# Designing a Minibinder Against a Phage Head-Tail Adaptor

The target is a phage head-tail adaptor from Liquorilactobacillus, possibly one domain of it: MKTYQPYQLTKNCELGTIKSTTNKFTGVSLPGGFVKTKTAHYVPLKRTKAQKYSLLGTTLEHTIEIVIQHQDLTDIDVAHINGADYDIIDNSPDDSSEYITYDILTLKKIEKVGGKSG

The starting design is a minibinder of 86 residues: SEQQELNVMYFEIMDAAPDDMPEADREDVGEVFKELMEKNERGRLRRLRRARRLVRRLKRRFGHRSPELRRLLNRLERRVERRIAQ

Structure prediction before any mutation:
């Protein structure tokens, strides 16, 4: 897959995690919200039609890929993009350039906990 | 390398940009760097002069928001002007 040039990373997202809260008197965990650790600049990677067809029926069918500048993602497992939360299910370094290091993240949208089935 | 230096400058500017900078203006930043990295000599001066106009517009629109952003955009403008002079 062709790697985008760094100057194409014009979009912003937030990286962080989702934290739940537990009521210490009842023991009930409430759905938490996204907690931002940092902002990342990114560009989506486009999939060709053939690539999309090859993913049908797999765990990757409904995922998207983004490119970010290589960075430490310790304790970061969620990307927040345009009001939606995505699990970071894979982090692959893109080493297509000798001197530029960045990561390709595979994202799967998280359905909100308070949402209804359907 | 020169490309790595430009990549660092790009991310410095994007990190300094205000959170509410419209995506179109962020794309204009990207366009300036695309032109600085372009190796095709056809139309080079026209493209670099356009890039200079974009940097000047970005300075007008956002330079007052942050001394750091203004400094970085001034540096970017000087880089474009050096390329025009070459």
């Amino acid at each position: 897959m062709k790697t985008y040039q760094p100057y194409q990373l014009t979009k912003n997202c937030e990286l962080g995690t989702i934290k739940s809260t537990t009521n210490k008197f009842t023991g009930v965990s409430l759905p938490g919200g996204f907690v931002k650790t940092k902002t990342a600049h990114y560009v989506p990677l486009k999939r060709t039609k053939a690539q999309k067809y090859s993913l049908l029926g797999t765990t990757l069918e409904h995922t998207i890929e983004i490119v970010i500048q290589h960075q430490d993602l310790t304790d970061i497992d969620v990307a927040h993009i345009n009001g939606a939360d995505y699990d970071i299910i894979d982090n692959s370094p893109d080493d297509s350039s000798e001197y530029i290091t960045y990561d390709i993240l595979t994202l799967k949208k998280i359905e909100k906990v308070g949402g209804k089935s359907g | 390398s020169e490309q790595q230096e430009l990549n660092v400058m790009y991310f410095e500017i994007m990190d300094a940009a205000p959170d509410d900078m419209p995506e179109a203006d962020r794309e204009d930043v990207g366009e300036v760097f695309k032109e600085l990295m372009e190796k095709n000599e056809r139309g080079r001066l026209r493209r670099l002069r356009r890039a200079r106009r974009l940097v000047r517009r970005l300075k007008r629109r956002f330079g007052h928001r942050s001394p750091e952003l203004r400094r970085l955009l001034n540096r970017l403008e000087r880089r474009v002007e050096r390329r025009i002079a070459q």

Every structure and outcome below comes from a computational model; they are likely, but none has been tested by experiment.

## 1. N7E

With N7E, the binder is expected to bind much more tightly. Position 7 lies on the binder's first helix, where N7 rests against the target's P6 and I100. E7 keeps both of those contacts and adds a salt bridge to the target's K2. The likely reason is charge: asparagine is neutral, while glutamate offers a negative group to a nearby lysine. On the second helix, the binder's M37 also picks up a contact with P6. This design becomes the parent.

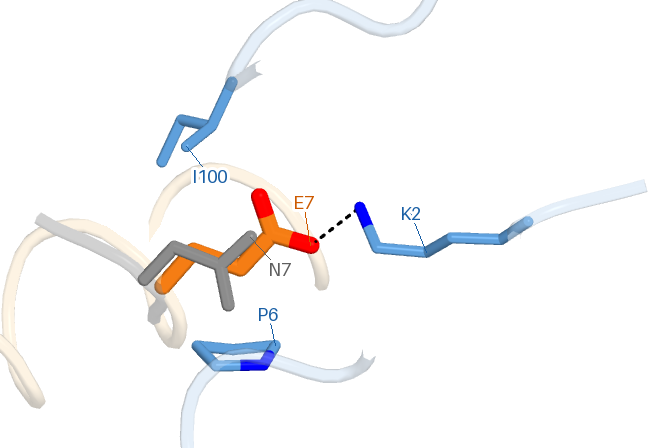
Close-up of N7E, with the old side chain in gray, the new one in orange and the target's K2, P6 and I100 in blue. In every panel, a dashed line is a polar contact in that particular model; some don't hold up in repeat predictions, and the text doesn't count them.

## 2. Y10F + M14K + K34F

In our computational screen, Y10F + M14K + K34F was predicted to weaken binding severely. In the parent, Y10 on helix 1 touches the target's P6 and Y7 and hydrogen-bonds to the backbone of L9. M14, one turn further along, sits against T10 and H41, and K34 on helix 2 lies against Y7. With all three swaps in place, the model no longer settles on a reliable placement, so there are no new contacts to read. M14K is a plausible contributor, since it puts a charge where a nonpolar side chain was packed, but the swaps came together and none can be blamed alone. The parent stays.

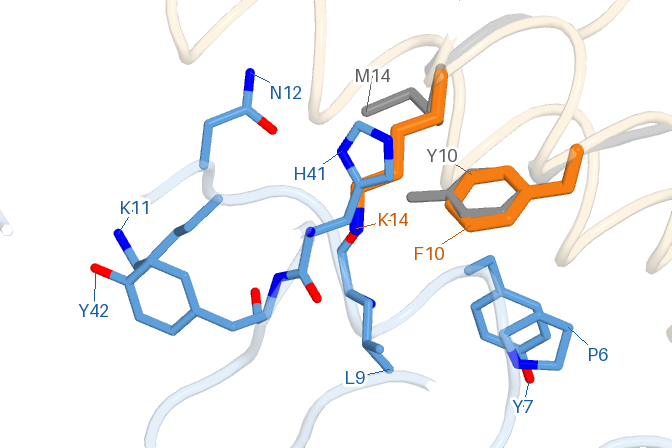
Close-up of Y10F and M14K, laid onto the earlier design's pose, with the target's P6, Y7, L9, K11, N12, H41 and Y42.

## 3. D15P

Next to the parent, the D15P variant is predicted to bind the target far worse. D15 sits towards the end of helix 1 and hydrogen-bonds to the target's H41. The model finds no dependable pose for the variant. Proline has no polar side-chain group to replace that hydrogen bond, and it is a poor fit within a helix, so the swap probably costs both a contact and some of the binder's own shape. It is not carried forward.

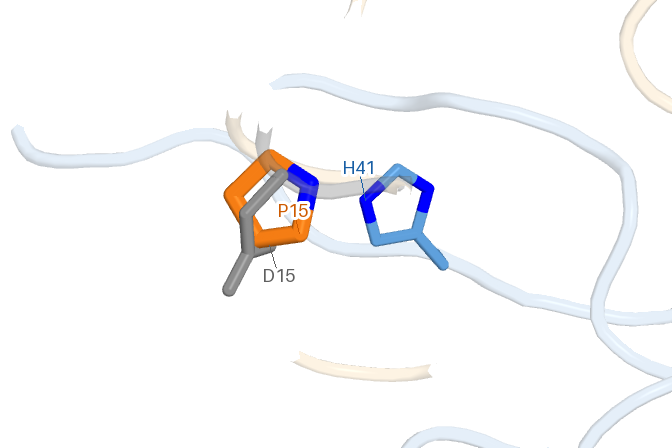
Close-up of D15P, with the target's H41.

## 4. D19E

With D19E, the binder may well bind the target more avidly, by a clear margin. Position 19 is in the loop between the first two helices. D19 comes close to the target's K36 without making much of it, whereas E19 forms a salt bridge with that lysine. Both side chains carry a negative charge, so the extra length of glutamate is the likely difference. The gain comes despite small losses on helix 2, where E23 gives up its packing against K11 and M37 its contact with P6. This design replaces the parent.

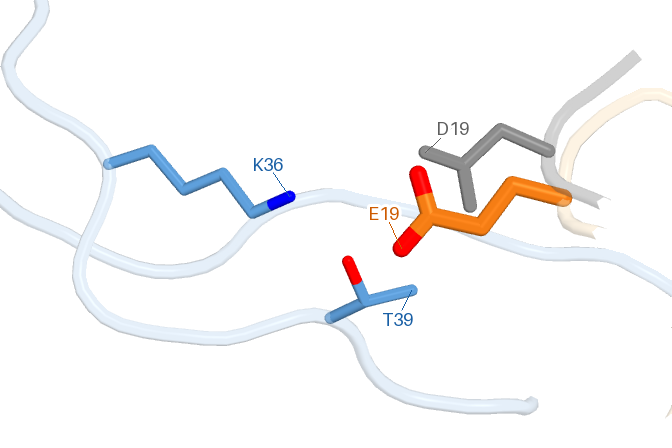
Close-up of D19E, with the target's K36 and T39.

## 5. E7M

With E7M, the binder is expected to bind much less tightly. In the parent, E7 does several jobs at once: a salt bridge to the target's K2, a hydrogen bond to Y102, and packing against P6 and I100. Methionine could in principle still pack, but it has neither the charge nor the hydrogen-bonding group. Losing those polar links is the likely cost, though the model gives no trustworthy pose in which to check it. The parent keeps E7.

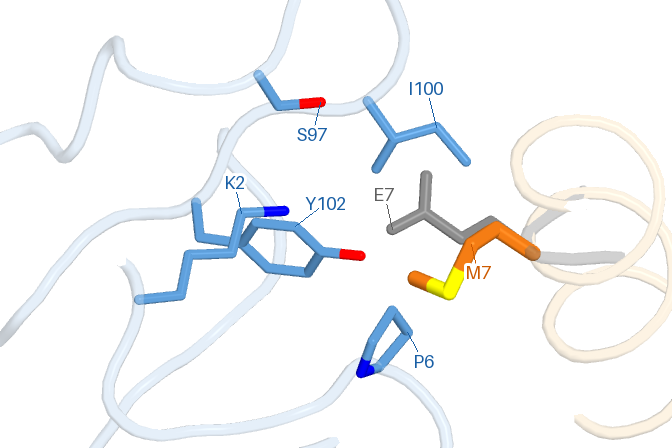
Close-up of E7M, laid onto the earlier design's pose, with the target's K2, P6, S97, I100 and Y102.

## 6. Q4R + Y10W + E19M

In our computational screen, Q4R + Y10W + E19M was predicted to weaken binding by a wide margin. R4, on helix 1, still packs on the target's Y99 as Q4 did. W10 keeps P6 and Y7 and adds T10, but its hydrogen bond now goes to the backbone of P6 instead of L9. M19 exchanges the salt bridge with K36 for packing on N12 and T39. Elsewhere E23 gains packing on K11 and E27 on T10, while F11 loses Y102. The missing salt bridge at K36 is the plainest loss and may matter most, but the three swaps cannot be separated. The parent is unchanged.

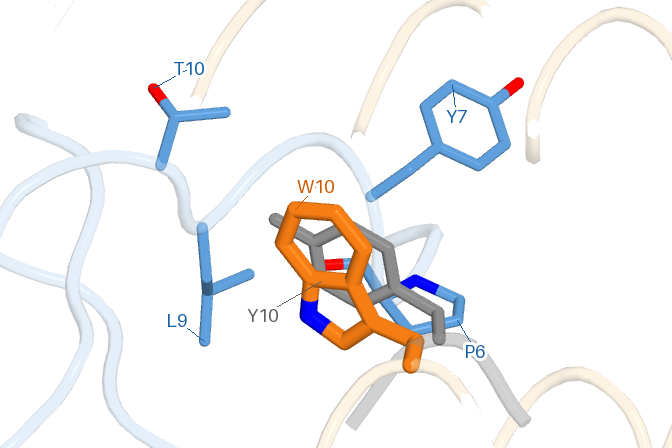
Close-up of Y10W, with the target's P6, Y7, L9 and T10.

## 7. G30M

Next to the parent, the G30M variant is predicted to bind the target far worse. G30 is on helix 2, facing the target's Y7 and T10 but making only slight contact with them. Replacing it with methionine leaves the model without a convincing pose. Glycine has no side chain, so the likeliest problem is bulk: a long side chain needs room where the two proteins already run close together. The parent keeps its glycine.

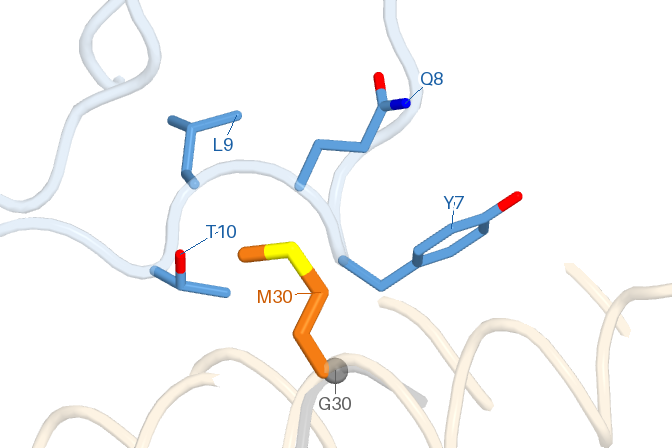
Close-up of G30M, laid onto the earlier design's pose, with the target's Y7, Q8, L9 and T10.

## 8. V8R

With V8R, the binder may well bind the target far less avidly. V8 is on helix 1, where it packs against the target's Y99 and I100. R8 holds no lasting contact with the target at all. E7 next door also loses its hydrogen bond to Y102, and the contact M37 regains with P6 does not make up for it. A charged side chain is probably a poor match for the largely nonpolar surface that valine was covering. The swap is dropped.

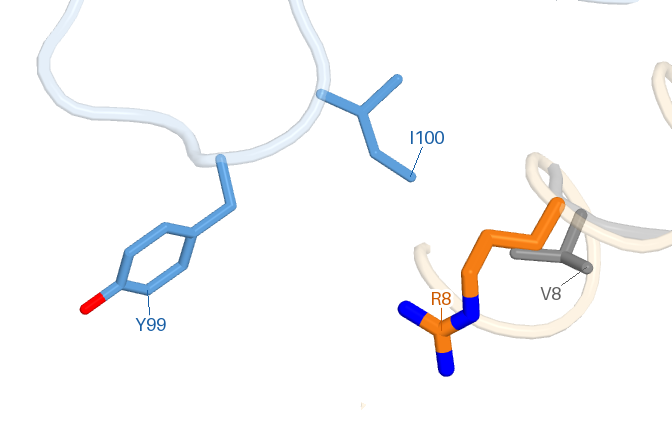
Close-up of V8R, with the target's Y99 and I100.

## 9. Q3Y + Y10F + G43H

With Q3Y + Y10F + G43H, the binder is expected to bind more tightly, a clear improvement. Q3, near the start of helix 1, only grazes the target's Q5; Y3 hydrogen-bonds to Q5 and packs on P6. F10 gives up the hydrogen bond to the backbone of L9 but lies against P6, Y7, L9 and T10. H43, in a loop, touches nothing on the target, just like G43. On helix 2, E38 now packs on and hydrogen-bonds to Y7, while F11 loses P6. Broader aromatic packing around P6 may explain the gain, though the swaps were not tested apart. All three pass into the new parent.

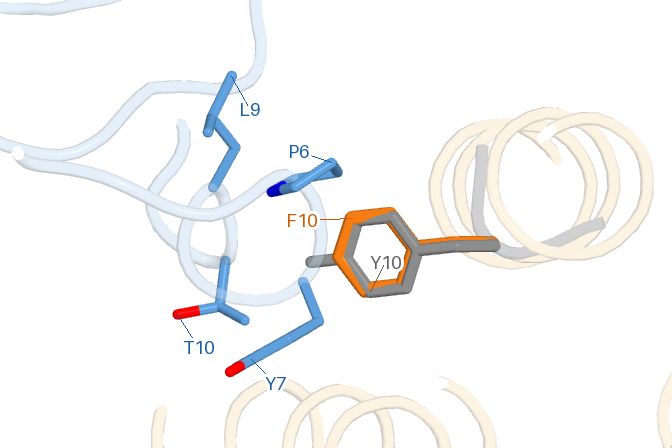
Close-up of Y10F, with the target's P6, Y7, L9 and T10.

## 10. Q4F + F10Y + M14F

In our computational screen, Q4F + F10Y + M14F was predicted to weaken binding drastically. The parent's Q4 packs on the target's Y99, F10 on P6, Y7, L9 and T10, and M14 on T10 and H41. No reliable pose survives the three swaps. Tyrosine already served at position 10 in earlier parents, so the rigid, bulky phenylalanines at 4 and 14 seem likelier sources of trouble, but this set cannot say which. The parent stands.

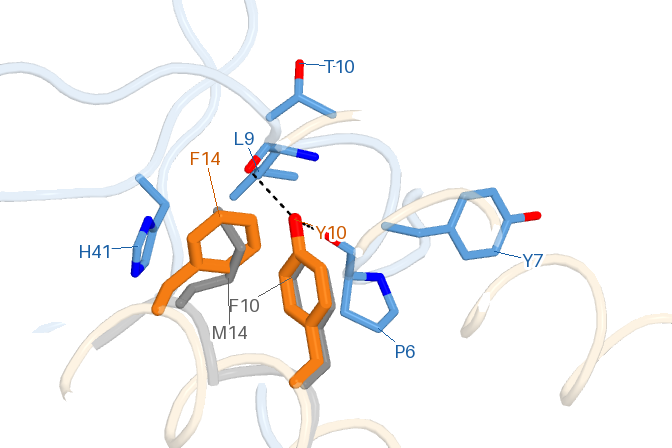
Close-up of F10Y and M14F, with the target's P6, Y7, L9, T10 and H41.

## 11. Q4T + V8M + M37F

Next to the parent, the Q4T + V8M + M37F variant is predicted to bind the target about equally well. T4 still packs on the target's Y99, and F37 on helix 2 still packs on Y7, now joined by the binder's F33. Against that, M8 gives up Y99 for a faint touch on I100, Y3 loses its hydrogen bond to Q5, and E38 loses both its contacts with Y7. The gains and losses may simply cancel. With no predicted advantage, the design is not carried forward.

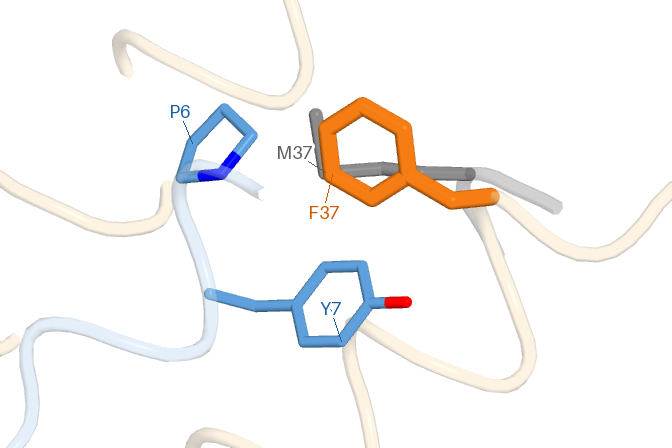
Close-up of M37F, with the target's P6 and Y7.

## 12. G30A

With G30A, the binder may well bind the target less avidly, a plain loss though not a collapse. A30 does gain packing on the target's Y7, and elsewhere E7 regains its salt bridge with K2, F11 its contact with P6, and Y3 packs on Q5. In exchange, F10 loses L9 and T10, and Y3 loses P6. Even one added methyl group may be enough to push the helix 1 aromatics off their places, but the contacts alone do not settle it. Glycine remains in the parent.

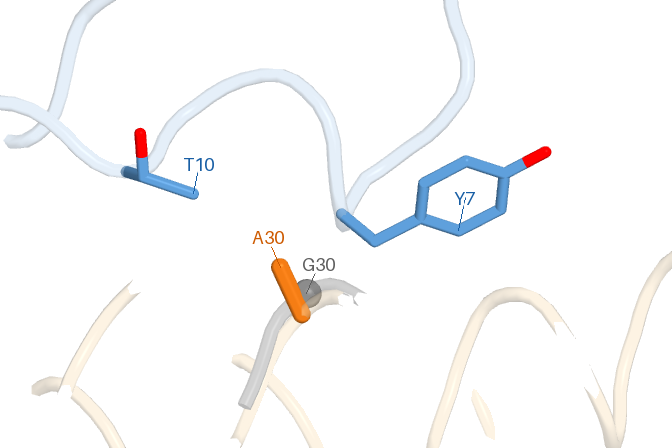
Close-up of G30A, with the target's Y7 and T10.

## 13. E7Q + M14V + K34R

With E7Q + M14V + K34R, the binder is expected to bind much less tightly. V14 still packs on the target's T10 and H41, and R34 still packs on Y7. Q7 keeps only P6, losing I100 and the hydrogen bond to Y102. Further off, Q4 lets go of Y99, F11 trades Y102 for P6, and E19 loses its salt bridge with K36. The loss of negative charge at position 7 is a reasonable suspect, but the swaps came as a set. The parent is kept.

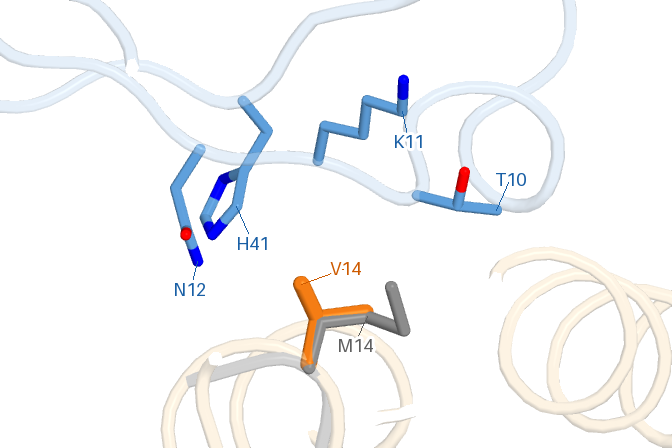
Close-up of M14V, with the old binder laid onto the new pose and the target's T10, K11, N12 and H41.

## 14. F11Y

In our computational screen, F11Y was predicted to weaken binding greatly. F11 is on helix 1 and packs on the target's L9, Q69 and Y102. Y11 keeps Q69 but exchanges L9 and Y102 for P6 and H41. Around it, E7 loses its hydrogen bond to Y102 and R26 its packing on N12. The two side chains differ only by a hydroxyl, so that polar group is probably unwelcome where the bare ring was packed. The parent keeps F11.

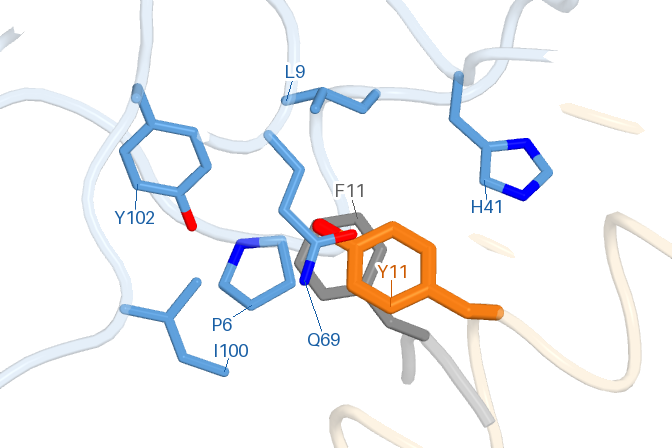
Close-up of F11Y, with the target's P6, L9, H41, Q69, I100 and Y102.

## 15. E7L + F10Y + R26K

Next to the parent, the E7L + F10Y + R26K variant is predicted to bind the target far worse. The parent's E7 packs on the target's P6 and I100 and hydrogen-bonds to Y102, F10 packs on P6, Y7, L9 and T10, and R26 on helix 2 packs on N12 and hydrogen-bonds to the backbone of T10. The variant has no pose the model can stand behind. Leucine cannot replace glutamate's polar contact, which makes E7L a likely contributor, though not a proven one. The parent does not change.

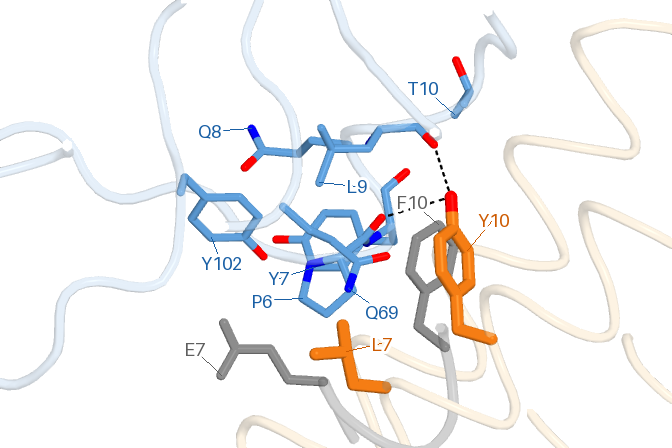
Close-up of F10Y and E7L, with the target's P6, Y7, Q8, L9, T10, Q69 and Y102.

## 16. Q4G

With Q4G, the binder may well bind the target about as before. Q4 packs on the target's Y99, whereas G4 only skims E98 and Y99. New polar contacts appear nearby: S1 hydrogen-bonds to E98 through both its backbone and its side chain, and E7 hydrogen-bonds to S97. These may offset the lost packing. The parent keeps Q4.

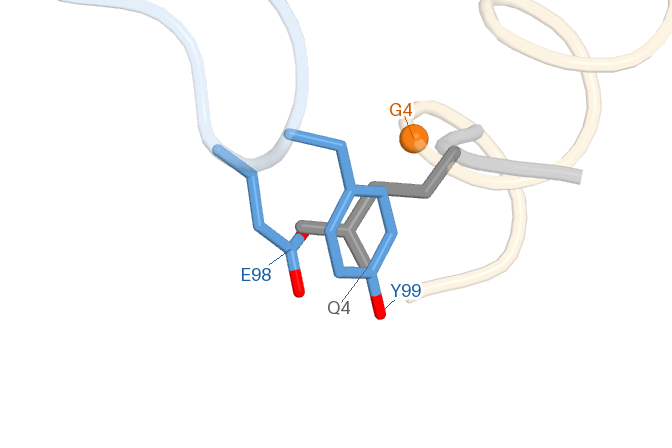
Close-up of Q4G, with the target's E98 and Y99.

## The best design

The best design is the one that joined Q3Y + Y10F + G43H to the earlier N7E and D19E, and it is predicted to bind far better than the starting design: SEYQELEVMFFEIMDAAPEDMPEADREDVGEVFKELMEKNERHRLRRLRRARRLVRRLKRRFGHRSPELRRLLNRLERRVERRIAQ

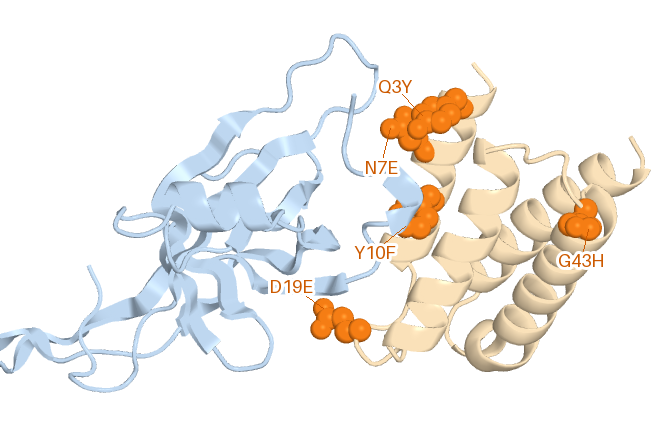
The whole final complex, with the target in pale blue, the binder in pale orange, and the side chains that differ from the start as orange spheres.

## What this target wants from a binder

The predictions favor a first helix that lays nonpolar and aromatic side chains along the target's P6 to T10 stretch and its Y99 to Y102 stretch, with acidic groups placed to meet the lysines around them.

Position 7 asks for glutamate. It is predicted to beat asparagine, and methionine alone costs a great deal; glutamine and leucine also appear in much weaker designs, though alongside other swaps. Position 19 favors glutamate over the shorter aspartate, to reach K36. Position 11 wants phenylalanine, without tyrosine's hydroxyl. Position 15 is best left as aspartate, facing H41, and proline should be avoided there.

Position 10 needs an aromatic ring against P6 and Y7. Phenylalanine is in the best design, but it was never compared with tyrosine in isolation. Tyrosine at position 3 looks useful on the same uncertain terms. At position 8, a nonpolar side chain suits Y99 and I100, and arginine does not. Methionine at 14 is the safest choice, since lysine, phenylalanine and valine each appear only in much weaker designs, always with other swaps.

On helix 2, position 30 should stay glycine: alanine is predicted to hurt and methionine to hurt more. E23, R26, K34, M37 and E38 supply supporting contacts with K11, T10, N12 and Y7, but no swap there was tested alone. Position 4 is the most forgiving, with glycine predicted to do about as well as glutamine, so it is a sensible place to vary the sequence for other reasons.